# Pairing a minibinder with a strand of head decoration protein D

An isoleucine sat in the middle of this site, offering a binder both a backbone to hydrogen-bond with and a greasy side chain to cover. It belonged to a Paracoccaceae protein annotated as bacteriophage lambda head decoration protein D, the target of a 92-residue minibinder.

Target sequence: MALKQSNMAQLRETTPSGYVSGARMVGIATYTVAQAFTAASDKLELAVLPADARLVSAELIGVGVGAITATMGLMSGEVGASDNARTVGNQLLAAVSINDTAAKATTLACLNIAPSNVHRSIGVTLSGNVAAGSAKKITLVLEYVF

Starting binder: GKVEAVYDPKTETLFVEVERPSKETMREARRIFKKTKKNKPLLNFFLRIPGVGVKFANVEDNEEIILQFLESLEKGEGIIKIGNREIKFPLH

Computed backbone of the complex, before any changes:
């Protein structure tokens, strides 16, 4: 089993200084399929939901990845940890197409994720294999408030 | 409009705050972004404009999106394009 990580997931994220209650924040994380993604074994650690953030919106966009679906949710374990025992939840998306399209989590699914005092990763699994390609990208757009 | 920038080497993050987006202020923000990327390790780019903060994780994979967004703000549009998806940020 191989954990695939965006560069965001590989680095420690700090909470933005000067918290502003109700401030709208948008986080954008992109993963390029530079190595083949094997659905049976691979998980993608894609983005970080910052500590204290209330998730309002989550939208996953596939470009060039083919006729596959994505499952997306909170990951277990510490942000960036290369632990193969980490799991990917389905709180945000459960097997929704990203075939040159956007998959958007429901507002209810986003709001059901309670804020936490630690950073948490959002991860993705795919229904099928994706051959490597520099033009094949998976982007997550998060919207959250503090 | 004032443009303020802070680079955090611990997280390799450039924070830019633009008080009033305009042709001049967004050109300055773009210049700061390009200069920082050229001269320092730069993983994250965080842009604060009135009403919204936008964080781009993985500057290398997002550079085209970042530059397109900064250019759109220069033009007064506030649009991020990802594949066929267009995300508009209301300005003012």

Every structure here was modelled, and every verdict on binding is a prediction drawn from those models, not a measurement.

That isoleucine was target I28. The binder's fourth strand ran beside it, pairing backbone to backbone with target R24, V26 and I28. Other parts of the binder reached the target's N-terminal region around N7 and L11, and its sheet around E59, I61 and V141. A script chose the substitutions, and each mutant was built on and compared with the incumbent, the best design so far.

## L43Y

Predicted binding after L43Y was about the same. In a binder loop, leucine had rested against target N7 and L11. Tyrosine lay against N7 and M8 instead and hydrogen-bonded to their backbone, apparently an even trade. The starting design stayed the incumbent.

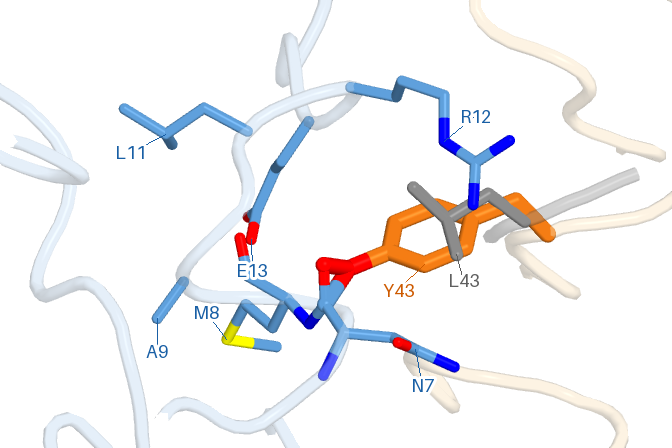
L43Y near target N7, M8 and L11, with the old side chain gray, the new one orange and target residues blue. Each close-up shows one of several predicted models, with close polar atoms joined by dashes; the text goes by what most predictions agree on, which may be fewer bonds.

## F46L

The F46L mutant seemed, in the model, to bind far less strongly than the incumbent. Phenylalanine on the binder's third strand had touched target M25. With leucine, the complex could not be modelled reliably, so any explanation is tentative: the ring may have filled space or braced the binder's sheet. F46 stayed.

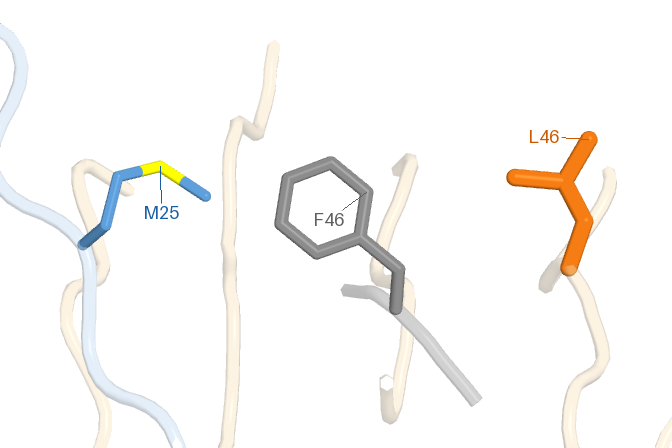
F46L near target M25, with the mutant laid onto the earlier design's pose.

## K55Q and N62Q

With K55Q and N62Q on the binder, computed affinity increased. On the pairing strand, Q55 gave up lysine's salt bridge to target E13 but kept the backbone bonds to V26 and I28. In the binder's second helix, Q62 preserved asparagine's hydrogen bonds to target T30 and the I28 backbone, while its longer side chain also lay against A29 and T30. This mutant alone could not divide the credit, and both substitutions entered the incumbent.

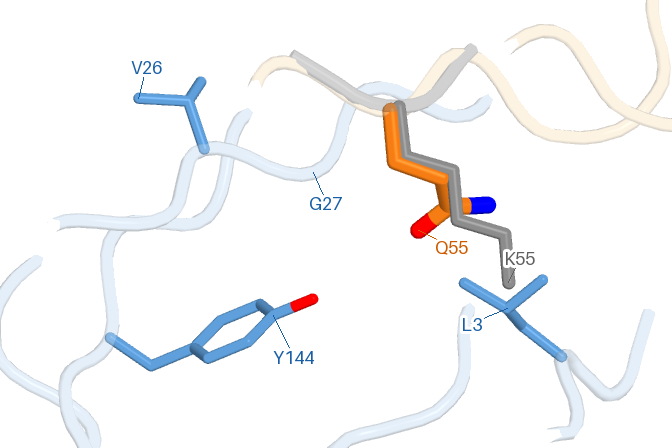
K55Q near target V26, G27 and Y144, with the old binder laid onto the new pose.

## L43K

Binding after L43K was predicted to be weaker. Binder L43 had no consistent target contact in this incumbent, whereas lysine reached target L11. A charged group is a poor partner for leucine, which may have offset the added contact. L43 was kept.

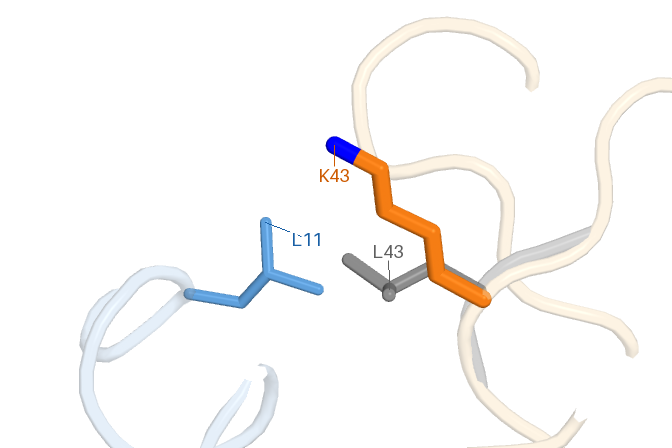
L43K near target L11, with the old binder laid onto the new pose.

## Q55Y

The Q55Y mutant appeared to bind about as strongly as the incumbent in the model. Tyrosine retained the backbone pairing and reached target M8, while binder F89 picked up target R24. Position 55 seemed to have room for a ring but little need of one, and Q55 remained.

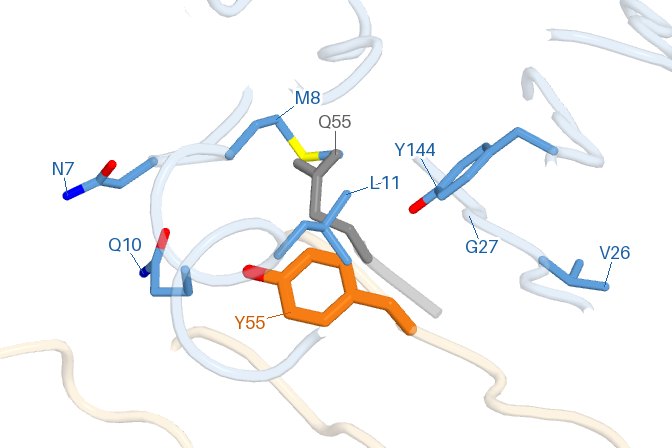
Q55Y among target N7, M8, V26 and Y144.

## G83M

G83M lowered computed affinity sharply. The binder's loop glycine had only grazed target V63, whereas methionine pressed against I61, V63, D100 and T101. The binder shifted, gaining contacts with target P16 and R24, but binder I82 left target T139 and binder R85 left target I61. The bulk probably displaced a well-seated region, or the loop needed glycine's flexibility. The substitution was dropped.

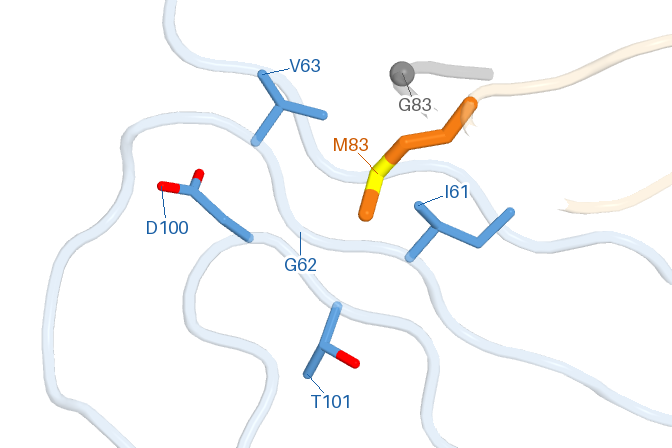
G83M beside target I61, V63, D100 and T101.

## G53V

Predicted binding after G53V was stronger. Glycine on the pairing strand had offered only backbone bonds to target R24 and V26. Valine kept these and added a side chain against target M25, with some shift in the binder's placement. Valine also favors strand geometry, so it plausibly steadied the pairing while covering a hydrophobic neighbor. It joined the incumbent.

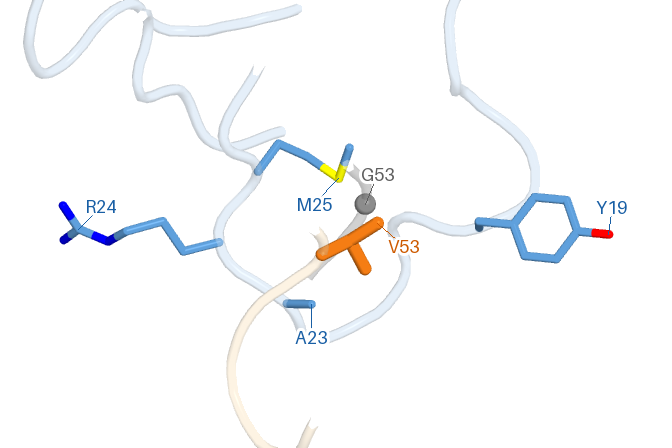
G53V near target Y19, R24 and M25.

## N58L

The model suggested that N58L would bind far less strongly than the incumbent. In the loop after the pairing strand, binder N58 had hydrogen-bonded to the backbone of target T30. Leucine cannot make that side-chain bond and merely brushed target N7, so a polar anchor was probably lost with little in return. N58 stayed.

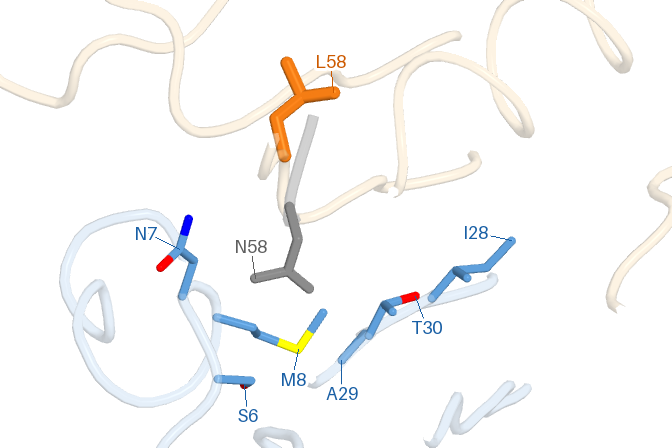
N58L near target N7, A29 and T30.

## L43F

With L43F, computed affinity decreased. Binder L43 was now back against target N7 and L11, and phenylalanine held neither consistently. Binder I80 gained target I28, but binder N58 lost its bond to target T30. Tyrosine had been tolerated in the starting design, perhaps because its hydroxyl could secure a ring that otherwise found no seat. Leucine was retained.

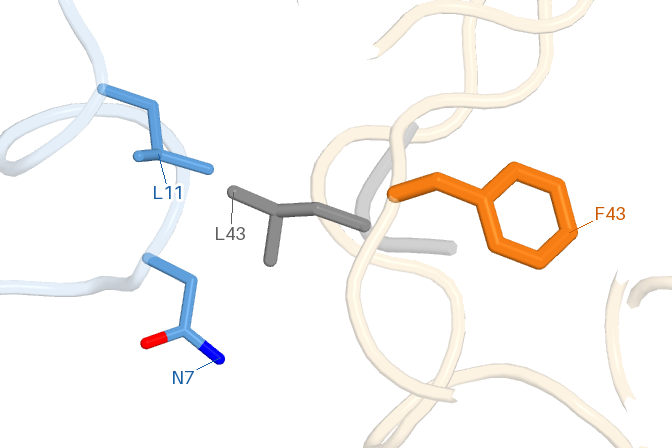
L43F near target N7 and L11.

## F56I

Binding after F56I was computed to be much weaker. Both side chains on the pairing strand touched target I28, but with isoleucine the binder moved: its I80 reached target I28 and its D61 stopped leaning on target T30. The broad, flat ring may have set a spacing that a branched side chain could not reproduce. F56 stayed.

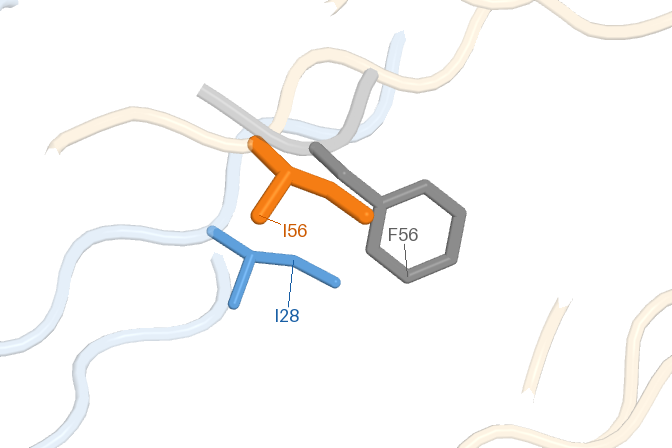
F56I against target I28.

## Q62L

The Q62L mutant was predicted to bind less strongly than the incumbent. Leucine touched target I28 and T30 but could not replace glutamine's hydrogen bonds to them. Binder N58 and D61 also lost their bonds to target T30 and T32, although binder I80 gained target I28. This corner seemed to work as a polar network, and Q62 was kept.

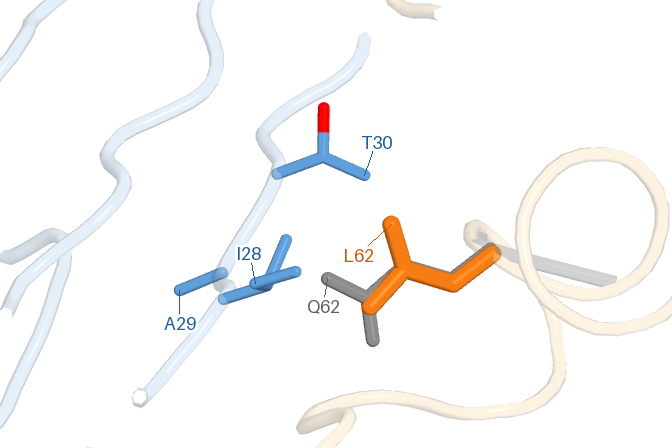
Q62L near target I28, A29 and T30, with the old binder laid onto the new pose.

## V54A

V54A brought a large fall in predicted affinity. Valine on the pairing strand had nestled against target V26, which alanine scarcely reached. Binder R48 found target V20, but binder N58 and Q62 both lost bonds to target T30. Removing two methyl groups apparently loosened the interface well beyond the substitution. V54 stayed.

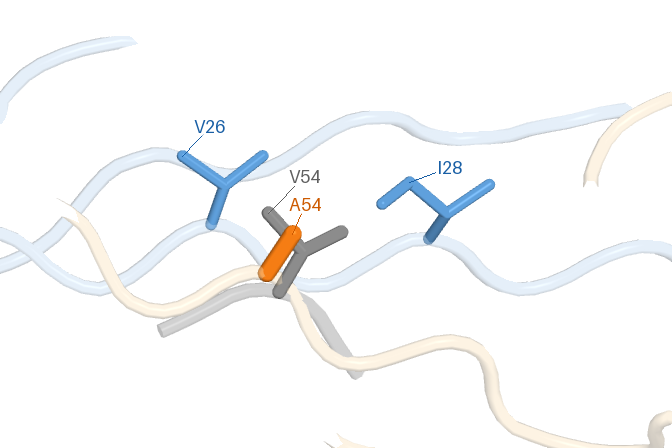
V54A near target V26 and I28.

## Q62N

Predicted binding after Q62N was weaker. The original asparagine still hydrogen-bonded to target T30 and the I28 backbone, but lacked glutamine's close fit against T30, and binder N58 lost its own T30 bond. This reversion isolated position 62 and suggested that glutamine's extra length mattered, at least in this background. Q62 remained.

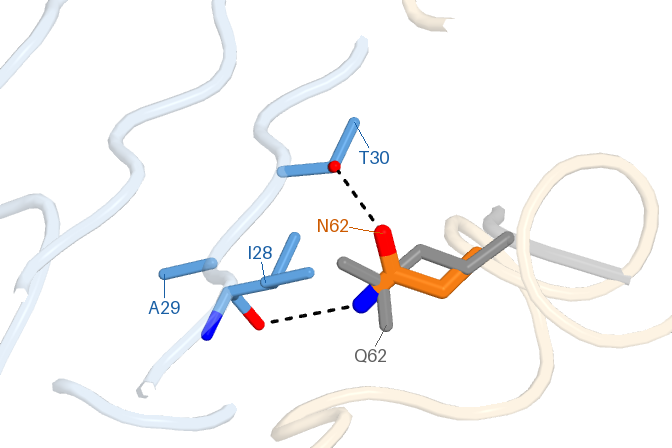
Q62N near target I28, A29 and T30.

## V53G and Q55F

The mutant carrying V53G and Q55F was expected to bind less strongly than the incumbent. Glycine surrendered the contact with target M25, while phenylalanine spread across target M8, T14, T15 and P16. The backbone pairing survived, and the binder also gained target K137 and R24. Losing valine is a plausible cause given the G53V result, but Q55F was never tested alone. Neither was adopted.

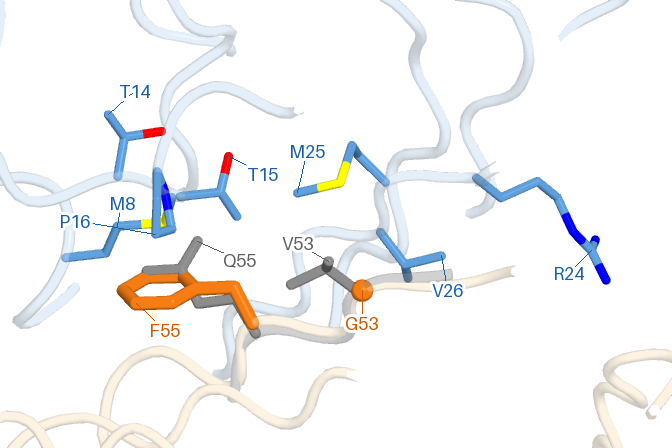
V53G and Q55F near target M8, T14, P16 and M25.

## F89L

With F89L on the binder, computed affinity rose. Phenylalanine in the C-terminal loop had leaned on target V26, whereas leucine hardly touched it. Meanwhile binder N58 gained target A29 and binder I80 gained target I28. The smaller residue may have let the rest of the interface settle, though the local contact does not explain the gain. L89 entered the incumbent.

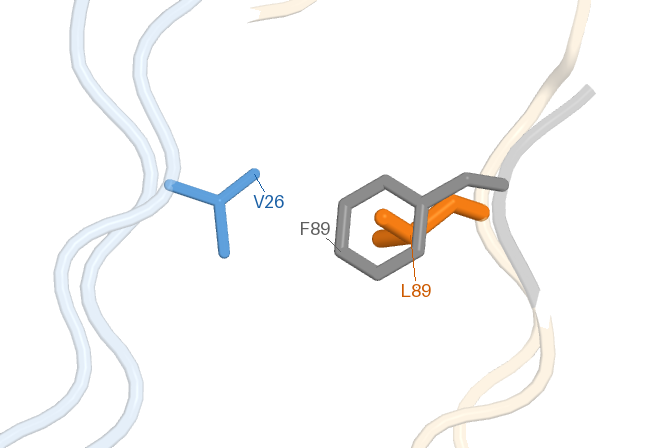
F89L near target V26.

## V53G and Q55E

Binding after V53G and Q55E was predicted to be weaker. Binder V53 had by now covered both target V20 and M25, and glycine lost both. Glutamate formed a salt bridge with target R12, and binder F46 picked up target M25, but binder N58 let go of target A29 and T30. The new charge pair evidently did not offset the losses, though the substitutions could not be judged separately. Both were dropped.

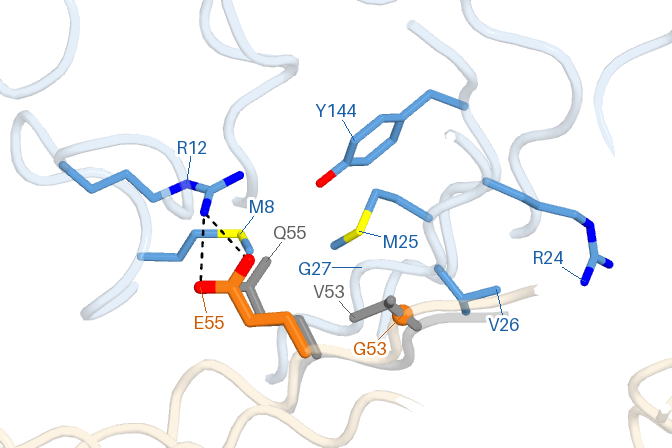
V53G and Q55E near target R12, M25 and V26.

## Q62E

The Q62E mutant was expected to bind about as strongly as the incumbent. Glutamate kept glutamine's fit against target T30 and its hydrogen bond there, exchanging the bond to the I28 backbone for one to the T30 backbone. Binder N58 lost target A29. Alongside the leucine and asparagine results, this suggested that reach and polarity mattered more than charge. Q62 stayed.

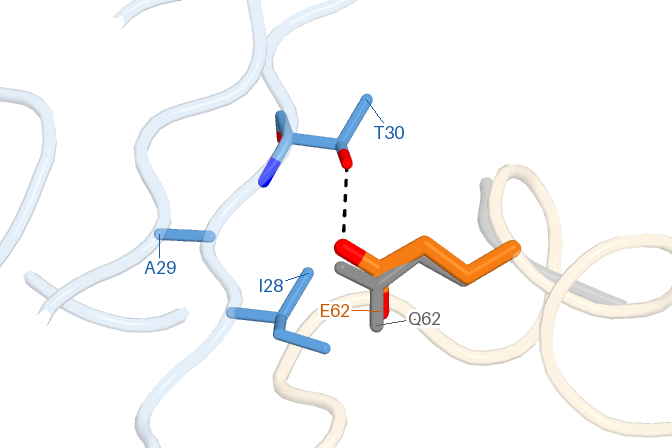
Q62E near target I28, A29 and T30.

## F46W and I87L

F46W together with I87L decreased computed affinity. Binder F46 had been resting on target P16, whereas tryptophan only skimmed M25. On the binder's sixth strand, leucine touched target V141 just as isoleucine had. Binder N58 also lost its snug fit against target A29 and T30. The larger ring may have fitted poorly, but I87L could share the blame. Neither was kept.

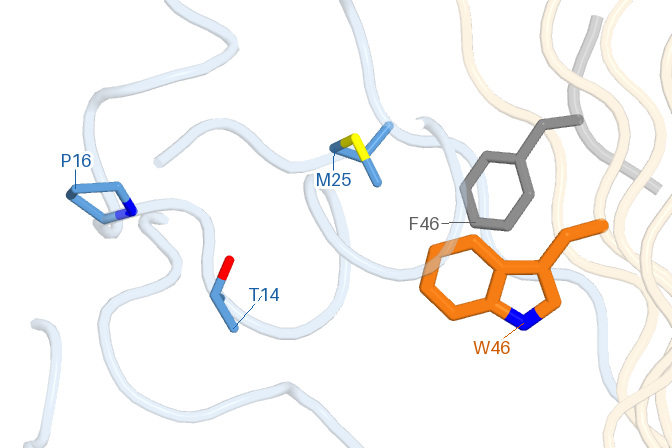
F46W near target T14, P16 and M25.

## V52W and R85Q

Predicted binding after V52W and R85Q was about the same. On the pairing strand, tryptophan lay against target R24, V26 and E143, where valine had made only glancing contact. On the sixth strand, glutamine lost arginine's salt bridge to target E59 but kept I61 and A102 and added T101. Smaller rearrangements followed elsewhere. The effects may have cancelled, or both may have been small, and the incumbent stood.

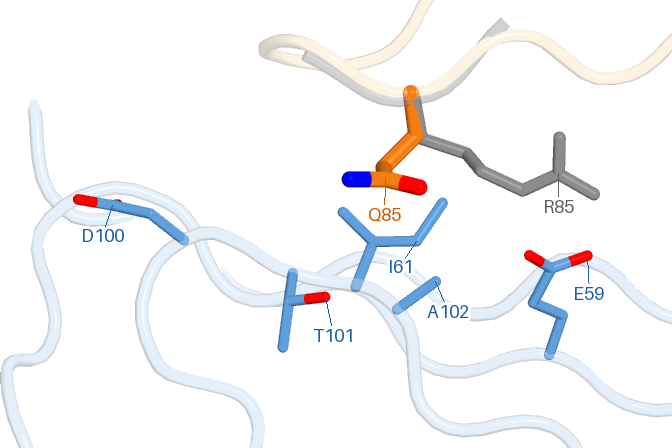
R85Q near target E59, I61, T101 and A102.

## What this target wants from a binder

The best design carried G53V, K55Q, N62Q and F89L. It was predicted to bind far more strongly than the starting design, with a confidently modelled interface.

Final binder: GKVEAVYDPKTETLFVEVERPSKETMREARRIFKKTKKNKPLLNFFLRIPGVVVQFANVEDQEEIILQFLESLEKGEGIIKIGNREIKLPLH

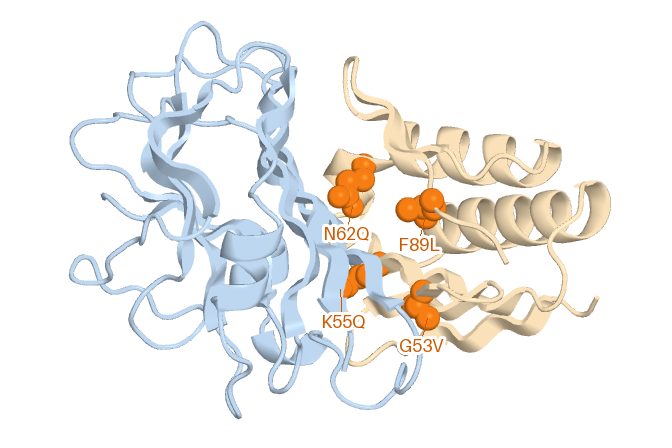
The final complex, with the target pale blue, the binder pale orange and side chains that differ from the start as orange spheres.

The predictions favored a strand paired with the backbone of target R24, V26 and I28 and backed by well-fitted hydrophobic side chains: binder V53 over target V20 and M25, binder V54 against target V26, and binder F56 against target I28. Binder position 55 paired through its backbone and accepted glutamine or tyrosine.

Around target T30 and T32, the predictions favored hydrogen bonding, supplied by binder N58, D61 and a long polar side chain at 62, either glutamine or glutamate. Toward the edges, they favored keeping phenylalanine at binder position 46 and glycine at 83, with leucine at 43 and 89.

The changes to avoid, by these predictions, were shrinking binder positions 46, 53, 54 or 56, putting leucine in the polar network at 58 or 62, placing lysine or phenylalanine at 43, and crowding position 83. Extra contacts counted for little when the existing ones slipped.